# Side-chain replacements in a nanobody against an Htaa domain

An aspartate lies on a β-strand of the target, with an arginine nearby and a mixture of hydrophobic and polar residues around it. It marks the site approached here by a nanobody (VHH). The target is an Htaa domain-containing protein from Actinomycetes, and the sequence may represent just one domain of it.

Target sequence: MSRQPGALRWAVKQSFVRYVRVLAAGTCETSGGAELHPGEVIEFPLLAAARAGGRWELNFAGGVRFIAHHGALDVTLSGLRLDLGPDGGSISIAVGDNRLTIASLPPSEPEERDRSLRWQALLPSLTEAGVEVFGSVYAAGIELAPLDAAVPIDS

Starting nanobody: QVQLVESGGGLVQAGDSLRLSCAASGRKLFAFNMAWFRQAPGKEREFVAAIRALDDSTYYADSVRGRFTISKDNAKNTVNLRMNSLKSEDTAIYYCAAMSLARNIRYTNPEIVSYWGQGTQVTVSS

Predicted structure:
């Protein structure tokens, strides 16, 4: 039986991604095993998963870089981490040796399916700290693209 | 919600070195691209140097490249400018600036700055 790989699938914010790629003569470049799929969805491979006390910490490999406005806009998301639990969660990114929480996530519990734990259609909300990541063009609290995450169980 | 306070300015002679420091409060500097700008009397505010939060890469104005060094200390929440081989044309008020992580540090328009410091005077006599 083939093992389903772990991944995060997330479009970040679809209007932002399409703006960069289509309207602003920009690029959306993936790295480190991340892949861009139809619908502006970026797939980040699972790097590590840890569970403690009903919570999950999921770390993903790879990154995405958005460049637009002839180079004036330059956004990088890498070192993505999800913190997931029944009372809520978060998305964070690496910034150098530091970690920045860019969005909150709703309460969740995974569904076991196909020998994987799965979180489906989680709706992120931009944090005040995350506003600076997108050039301050979005207000804190705005909705980002829904995300899906999967973790193989028989690791 | 970020306050930036520069220090280290003063009167020096041409050829001297000087170190400026910018301390931040309210938020951590690692969440911003940081820069120094300066303004000489009767001139527009101009870019001096920037450091990118993501990877500590730097960018310098042509007039200071090779003489000035920008650096940061995330633990002390400061950004610094080491100025060597100072010239009279370096005389200016120097401003610390914080910019969104989304801004390319090679694009040096002062209008993209999110937070400014109050400035510190550097005067270079011949």
């Amino acid at each position: 039986m083939s093992r389903q790989p772990g991944a995060l699938r997330w479009a970040v914010k679809q209007s932002f991604v399409r703006y960069v790629r289509v309207l602003a003569a920009g690029t959306c470049e993936t790295s480190g095993g991340a892949e861009l799929h139809p619908g502006e969805v970026i797939e980040f491979p699972l790097l590590a998963a840890a569970r403690a006390g009903g919570r999950w910490e999921l770390n993903f490999a790879g990154g995405v870089r958005f460049i637009a406005h002839h180079g004036a806009l330059d956004v990088t998301l890498s070192g993505l981490r999800l913190d997931l639990g029944p009372d809520g969660g978060s998305i964070s990114i690496a910034v150098g040796d530091n970690r920045l929480t860019i969005a909150s996530l709703p309460p969740s519990e995974p569904e076991e399916r196909d020998r994987s734990l799965r979180w489906q259609a989680l709706l992120p909300s931009l944090t005040e700290a995350g506003v600076e990541v997108f050039g301050s063009v979005y207000a804190a609290g705005i909705e980002l693209a829904p995300l899906d995450a999967a973790v193989p169980i028989d690791s | 919600q970020v306050q930036l306070v520069e220090s280290g300015g003063g009167l020096v002679q041409a050829g001297d070195s000087l170190r400026l420091s910018c301390a931040a409060s309210g938020r951590k500097l690692f969440a911003f691209n940081m820069a120094w700008f300066r303004q000489a009397p009767g001139k527009e505010r101009e870019f001096v140097a920037a450091i990118r939060a993501l990877d500590d890469s730097t960018y310098y104005a042509d007039s200071v490249r090779g003489r000035f060094t920008i650096s940061k200390d995330n633990a002390k929440n400061t950004v610094n400018l080491r100025m060597n081989s100072l010239k009279s044309e370096d005389t200016a008020i120097y401003y610390c600036a914080a910019m969104s992580l989304a801004r390319n540090i090679r694009y040096t328009n002062p209008e993209i700055v999110s937070y400014w410091g109050q400035g510190t005077q550097v005067t270079v006599s011949s």

All structures and binding effects described here came from computation, not experiment. Residues are numbered sequentially along each chain, without an antibody numbering scheme.

In the starting model, the nanobody's CDR3 loop ran between the target strand bearing that aspartate, Asp74, and a helix bearing target Glu132. Binder Arg52, in CDR2, formed a salt bridge with Asp74, while binder Phe30, in CDR1, rested on target Val95, Asn98, Arg99 and Leu100. Each variant was built on the working design, the best obtained up to that point, and compared with it.

## Variant 1

The predicted effect of L54I + A102G on binding was positive. In CDR2, Ile54 kept the leucine's contact with target Thr76 and added Val95, but lost a backbone hydrogen bond to Gly96. In CDR3, Ala102 had touched target Phe134 and made a backbone hydrogen bond with Asp74. Gly102 gave up Phe134, kept the bond, and also bonded to the backbone of target Glu132 and Val133. Nearby, binder Ser100 gained hydrogen bonds to the target's Glu132 side chain and Ser136, and binder Arg52 to Thr76.

Removing a methyl group may have let the loop settle closer, although the contributions of the two replacements could not be separated. This variant became the working design.

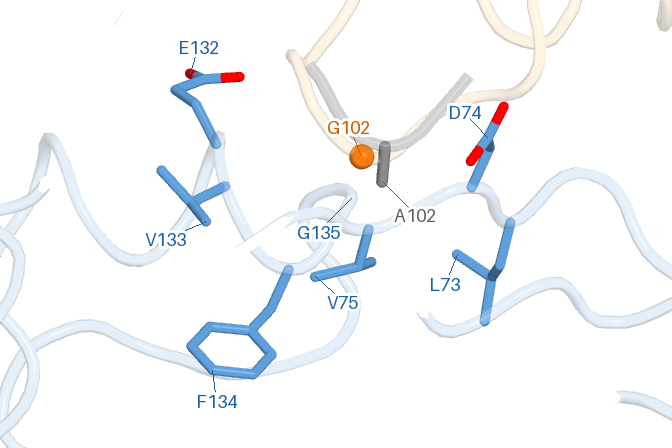
A102G beside target Asp74, Glu132, Val133 and Phe134, with the old side chain in gray, the new in orange and target residues in blue. Dashes in these pictures mark polar contacts in a single prediction; the text follows the consensus of the predictions, so the two can differ.

## Variant 2

With S100N + G102E, the binder's affinity was predicted to fall sharply. Binder Ser100 had fitted against target Glu132, Gly135 and Ser136, while Gly102 had lain along the target backbone. No reliable complex emerged, so the new contacts were unknown. Glutamate at 102 would plausibly crowd the site and bring negative charge near target Asp74 and Glu132. The working design was retained.

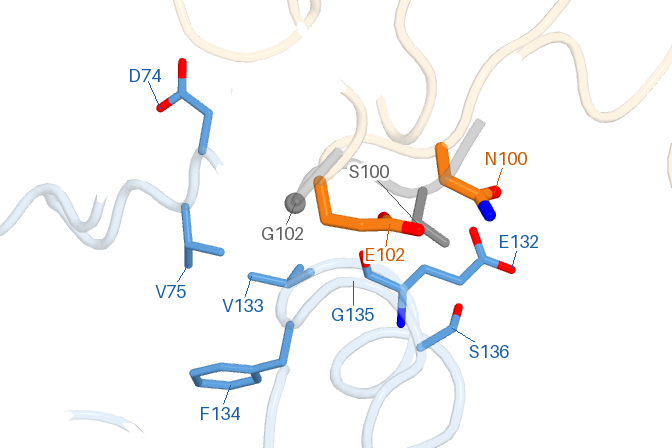
G102E and S100N near target Asp74, Glu132, Gly135 and Ser136.

## Variant 3

F30L + A53G strengthened binding in the model. Leu30 covered target Val95, Asn98 and Leu100 as the phenylalanine had, suggesting that this patch did not require an aromatic ring. Binder residue 53 remained marginal, grazing target Val95 before and after. Binder Ala31 gained contact with target Glu132, while Gly102 lost its bond to Val133. These small shifts did not clearly explain the gain. Both replacements entered the working design.

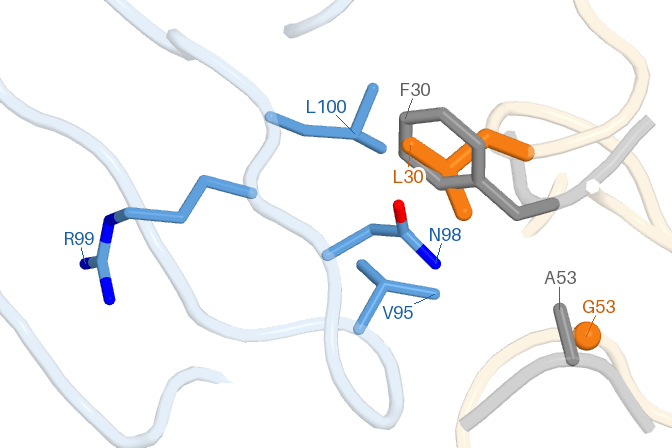
The F30L + A53G variant near target Val95, Asn98, Arg99 and Leu100.

## Variant 4

The computed effect of M99L + S114A was negative. Neither CDR3 position touched the target consistently, before or after. Elsewhere, binder Leu30 lost target Val95 and binder Arg103 lost its hydrogen bond to Gly71, while binder Ile54 and Asn104 gained bonds to Gly96 and Gly71, respectively. An indirect change in loop shape was possible, but the contacts offered no clear cause. Neither replacement was kept.

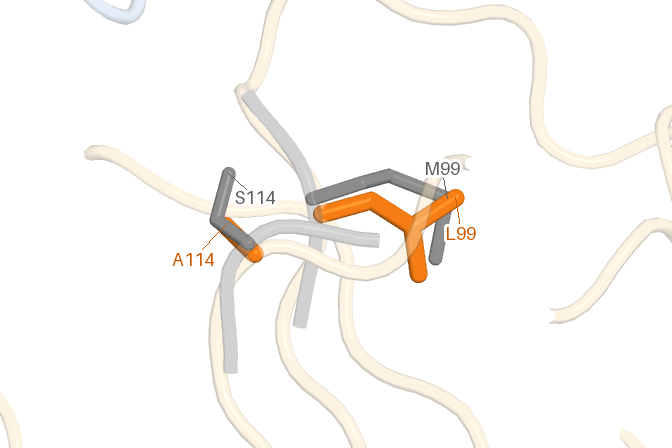
M99L and S114A, with no target residue close enough to be drawn.

## Variant 5

A binder carrying A31H + G102L was expected to have much lower affinity. Binder Ala31 had nestled against target Leu100 and Glu132, and Gly102 had bonded to the backbone of Asp74 and Glu132. Both replacements added bulk at close contacts, and the variant could not be placed with confidence. Because leucine is uncharged, the result suggested that size could matter at 102, although His31 might also have interfered. The variant was set aside.

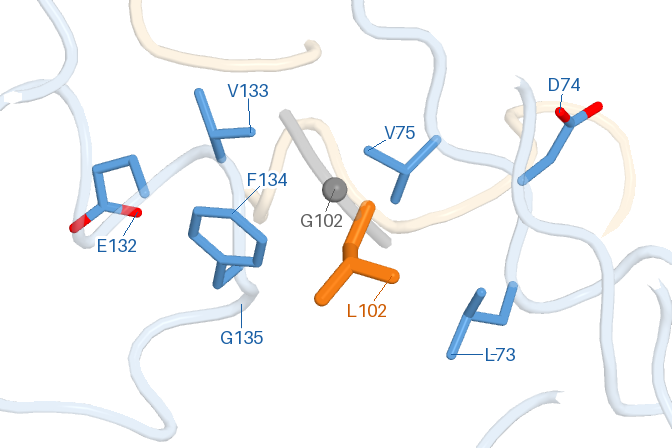
G102L beside target Asp74, Glu132, Val133 and Phe134.

## Variant 6

D56G + Y107A + E111A improved predicted binding. Binder Tyr107, in CDR3, had hydrogen-bonded to target His69 and rested on Ala72, whereas the alanine only brushed Ala72. Positions 56, in CDR2, and 111, in CDR3, made no lasting target contact in either form. Binder Arg103 gained packing against target Gly135.

The tyrosine's contacts were therefore dispensable in this combination. Removing two carboxylates may have eased long-range repulsion from the site's acidic residues, though the contacts alone did not account for the improvement. All three replacements were carried forward.

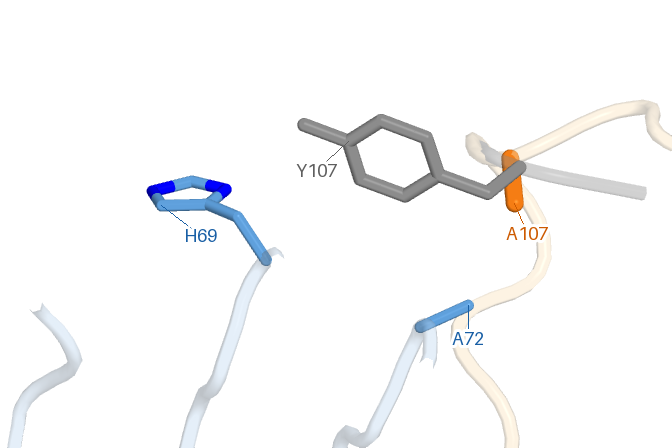
Y107A beside target His69 and Ala72.

## Variant 7

The modelled effect of R27T + L30M + G102N was strongly negative. Binder Arg27, in CDR1, had formed a salt bridge with target Glu132 and a hydrogen bond to the backbone of Glu128. Threonine has neither the charge nor the reach of arginine. Methionine kept position 30 hydrophobic, but asparagine again put a side chain at 102. With no dependable complex to inspect, the loss could not be assigned to one replacement. The working design stood.

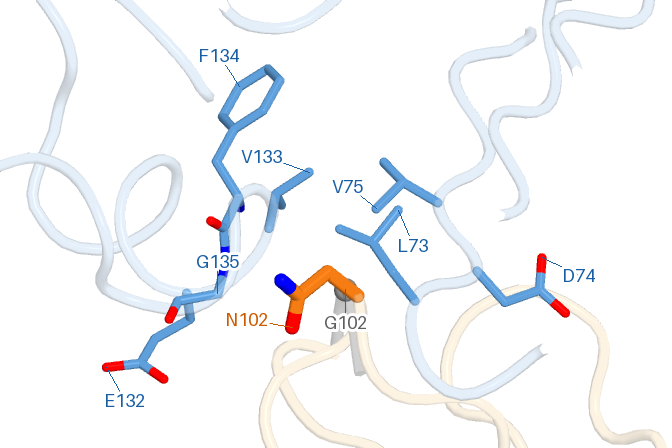
G102N beside target Asp74, Glu132, Val133 and Phe134.

## Variant 8

With L30R + N104T, predicted affinity dropped steeply. Arg30 still touched target Asn98 and Leu100 and added a hydrogen bond to the backbone of Arg99, but lost Val95, which binder Leu101 now contacted. In CDR3, Thr104 preserved the asparagine's packing and backbone bond with target Ala72 but no longer reached Asp74. The new hydrogen bond may have been poor compensation for putting a charge on a partly hydrophobic patch. Neither replacement was adopted.

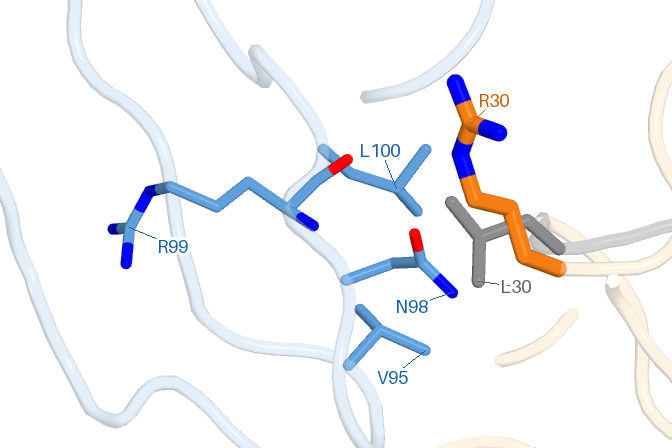
L30R beside target Val95, Asn98, Arg99 and Leu100.

## Variant 9

R52Y + L101Y + R103Q greatly weakened computed binding, and no convincing complex was found. Binder Arg52 had engaged target Asp74 and Thr76, and Leu101 had packed against Val133. Binder Arg103 had lain against target Leu73 and Gly135, donating hydrogen bonds to the backbone of Gly71 and Gly135. Losing both arginines probably reduced attraction to the site, and a tyrosine at 101 may have been too bulky. The working design was unchanged.

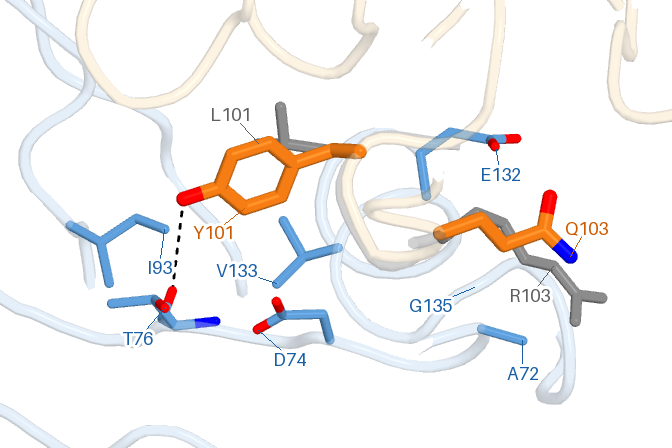
L101Y and R103Q near target Ala72, Asp74, Val133 and Gly135.

## Variant 10

The predicted effect of L30F + G102A + R103I was a large loss of binding. Phe30 touched the same target residues as the leucine. Ala102 regained target Phe134 but lost the backbone bond to Glu132, and binder Arg27, Ala31 and Ser100 also lost contacts with that glutamate. Ile103, whose side chain cannot form hydrogen bonds, lost the arginine's contacts and merely skimmed target Ala72.

The changes around 102 largely reversed those in variant 1, supporting the inference that glycine allowed a closer fit against the target helix. The variant was not kept.

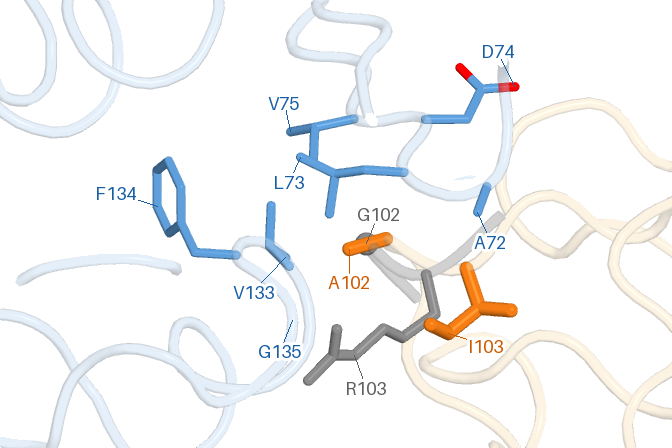
G102A and R103I near target Ala72, Asp74, Phe134 and Gly135.

## Variant 11

Given R52Y + N104P, the binder was expected to lose affinity. Tyr52 made no stable target contact, so the salt bridge to Asp74 and the hydrogen bond to Thr76 disappeared, as did a potentially repulsive approach to Arg65. Pro104 still touched target Asp74 but lost its packing and backbone bond with Ala72, consistent with proline's lack of an amide hydrogen. Binder Arg103 also released target Gly71 and Leu73. A new salt bridge between binder Arg27 and target Glu128 apparently did not compensate, and the working design remained.

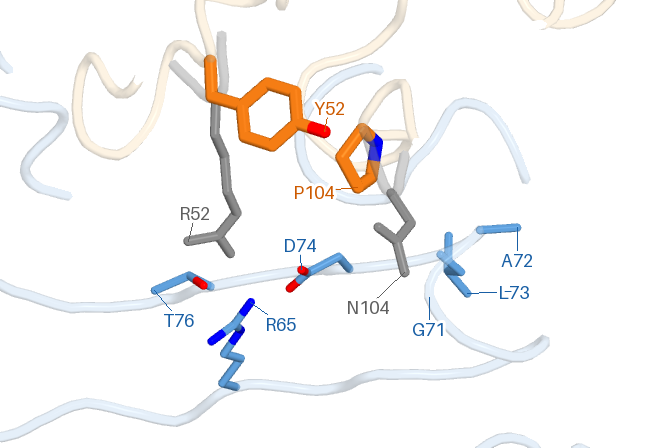
N104P and R52Y near target Arg65, Ala72, Asp74 and Thr76.

## Variant 12

G53R + S100V + G102S markedly weakened predicted binding and left the binder's placement uncertain. Valine removed the hydroxyl through which binder Ser100 had bonded to target Glu132 and Ser136. Serine added a side chain at the closely fitted position 102, and arginine added a long one where Gly53 had grazed target Val95. Any of these could have contributed, and none was retained.

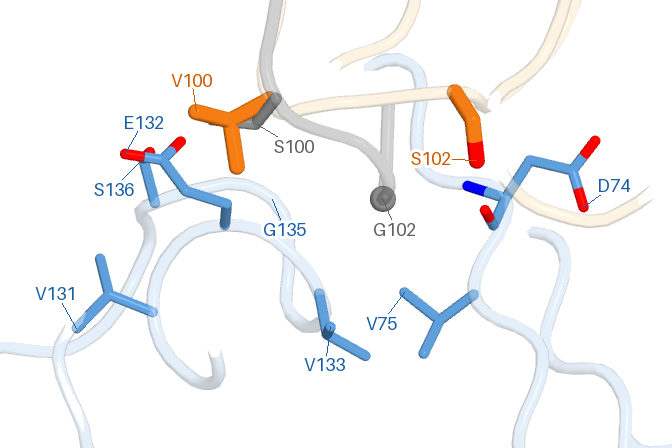
G102S and S100V near target Asp74, Glu132 and Ser136, with the variant laid onto the working design's pose.

## Variant 13

The computed effect of G53F + L101D was strongly unfavorable, with no trustworthy binding geometry. Aspartate at 101 replaced the leucine that had packed on target Val133 and would have placed a negative charge near Glu132. Phenylalanine at 53 may also have crowded the approach to target Val95. The working design was kept.

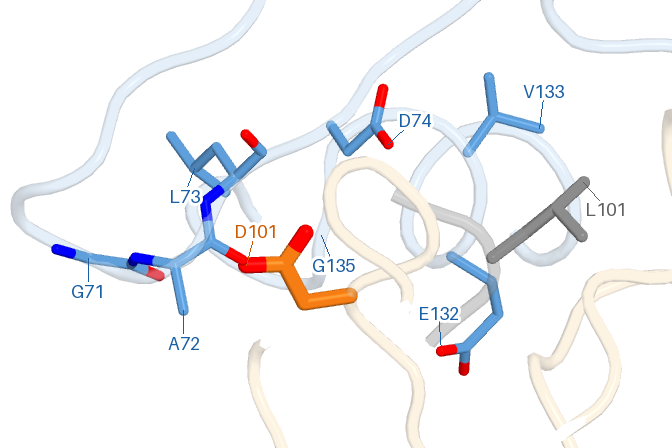
L101D near target Asp74, Glu132 and Val133, with the variant laid onto the working design's pose.

## Variant 14

With S100M + I112E, affinity was predicted to decline substantially. Met100 lay against target Glu132, Gly135 and Ser136 but made none of the serine's hydrogen bonds, suggesting that contact alone was insufficient in this polar spot. In CDR3, Glu112 lost the isoleucine's faint contact with target Ala72 and added negative charge. Binder Arg103 also lost target Gly71 and Leu73, while Asn104 picked up Gly71. The variant was discarded.

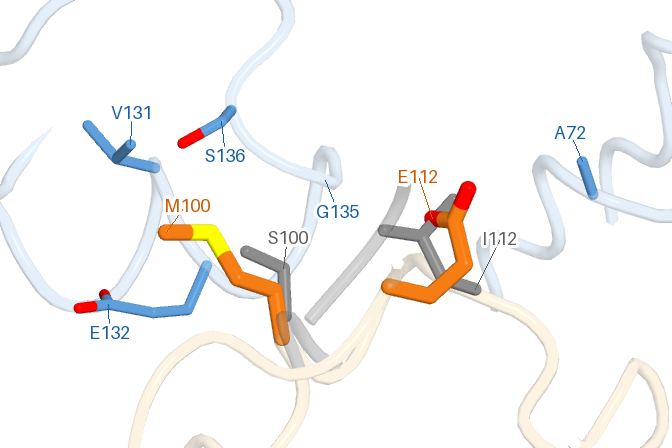
S100M and I112E near target Ala72, Glu132, Gly135 and Ser136.

## Variant 15

R52H + G53K severely weakened modelled binding, and no credible complex resulted. Histidine is shorter than arginine and mostly neutral, so it would be unlikely to preserve binder Arg52's salt bridge with target Asp74. Lysine supplied a positive charge next door, but in place of a glycine near hydrophobic target Val95. Charge therefore seemed to need the right placement. Neither replacement went forward.

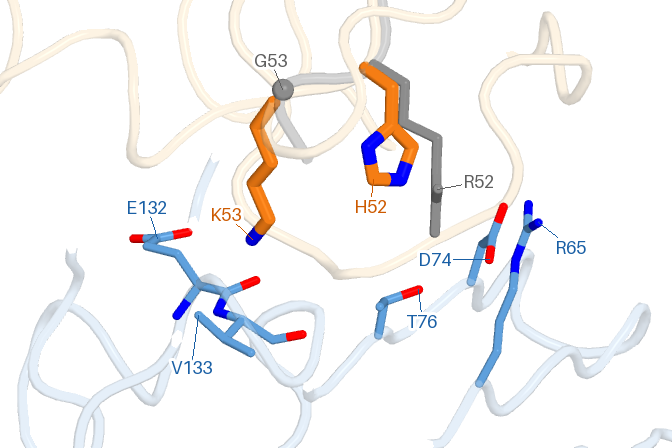
R52H and G53K near target Arg65, Asp74 and Thr76, with the variant laid onto the working design's pose.

## Variant 16

The expected effect of L30E + S100L on binding was sharply negative, and the new contacts could not be established. Glutamate put a charge where binder Leu30 had covered target Val95 and Leu100. Leucine put hydrocarbon where binder Ser100 had hydrogen-bonded to target Glu132 and Ser136. Each replacement thus appeared to oppose the chemistry of its surroundings. The working design stayed as it was.

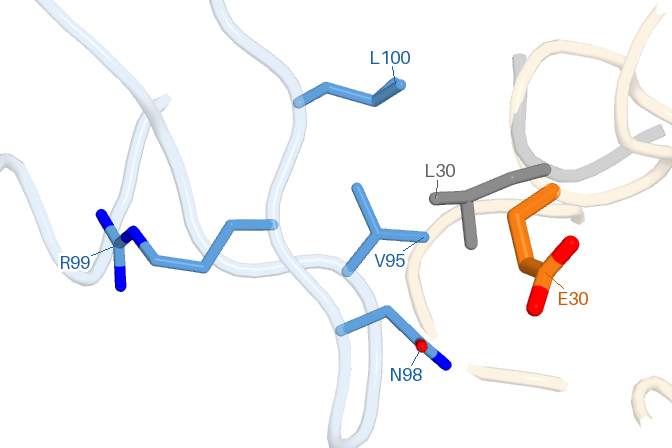
L30E near target Val95, Asn98, Arg99 and Leu100, with the variant laid onto the working design's pose.

## Variant 17

When the binder carried L101M + G102E, its predicted affinity fell steeply. Methionine was a conservative substitute for the leucine against target Val133, whereas glutamate again brought bulk and charge between target Asp74 and Glu132. As in variant 2, no reliable complex formed, making the shared G102E the likelier cause. The variant was not adopted.

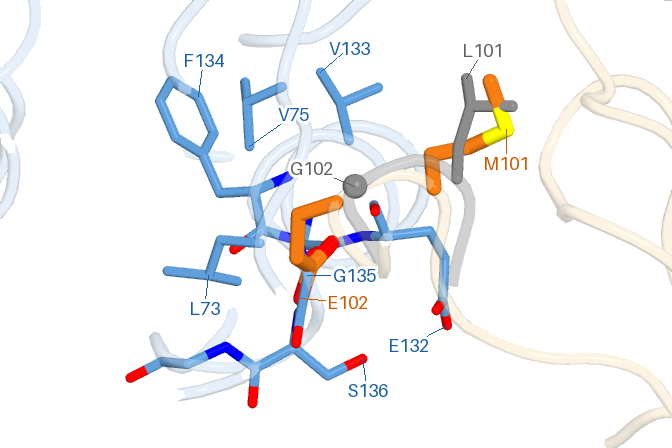
G102E and L101M near target Glu132, Val133 and Phe134, with the variant laid onto the working design's pose.

## Variant 18

L101F + R103I greatly reduced computed binding, leaving the binder without a well-defined position. Phenylalanine kept position 101 hydrophobic, but its rigid ring may have fitted poorly against target Val133. Isoleucine at 103, as in variant 10, could not supply the arginine's hydrogen bonds to target Gly71 and Gly135. Neither replacement was kept.

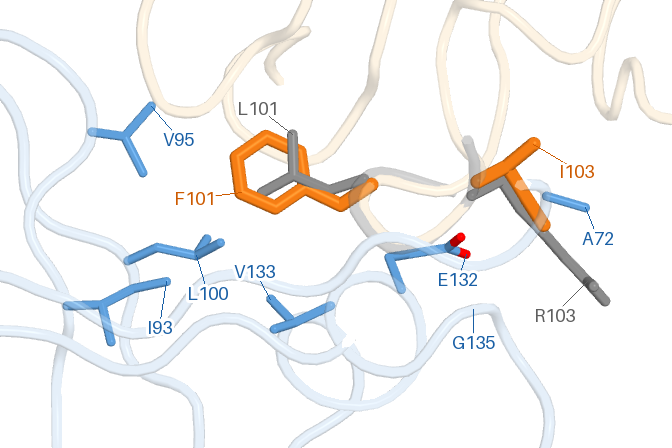
L101F and R103I near target Ala72, Val95, Val133 and Gly135.

## The resulting design

The best design overall was variant 6, which carried F30L + A53G + L54I + D56G + A102G + Y107A + E111A relative to the start. It was predicted to bind far better than the starting nanobody, with a confidently modelled interface.

Final sequence: QVQLVESGGGLVQAGDSLRLSCAASGRKLLAFNMAWFRQAPGKEREFVAAIRGIDGSTYYADSVRGRFTISKDNAKNTVNLRMNSLKSEDTAIYYCAAMSLGRNIRATNPAIVSYWGQGTQVTVSS

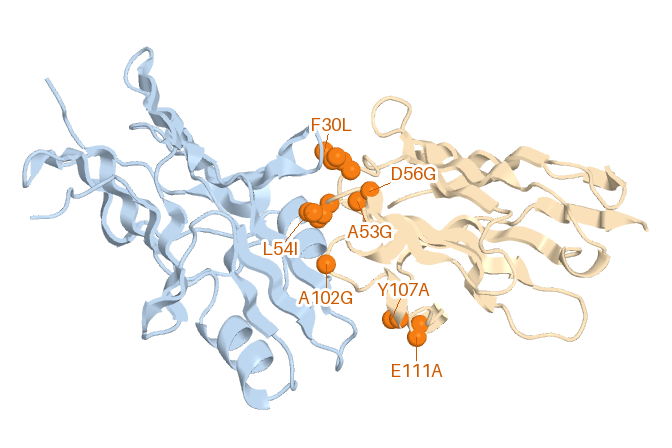
The final complex, with the target in pale blue, the binder in pale orange and side chains that differ from the start as orange spheres.

## What the predictions favored at this site

Every variant combined replacements, so preferences at individual positions remained inferences. The core of the interface was binder residues 100–104 in CDR3, which paired with the backbone of target Ala72, Asp74 and Glu132. The predictions favored a small hydroxyl-bearing serine at 100, an aliphatic leucine at 101 and glycine at 102. They also favored arginine at 103, reaching target backbone carbonyls, and asparagine at 104, packing on target Ala72 and Asp74.

Around this core, the favored binder paired Arg52 with target Asp74 and Arg27 with target Glu132. It placed Leu30 on the target's Val95–Leu100 patch and Ile54 on target Thr76, and kept positions 31 and 53 small. It needed neither the tyrosine at 107 nor the acidic residues at 56 and 111.

The predictions argued against any side chain at binder position 102, larger residues at 53 or 100, aromatic or acidic residues at 101, charge at 30, proline at 104, and removal of the arginines that engaged the target.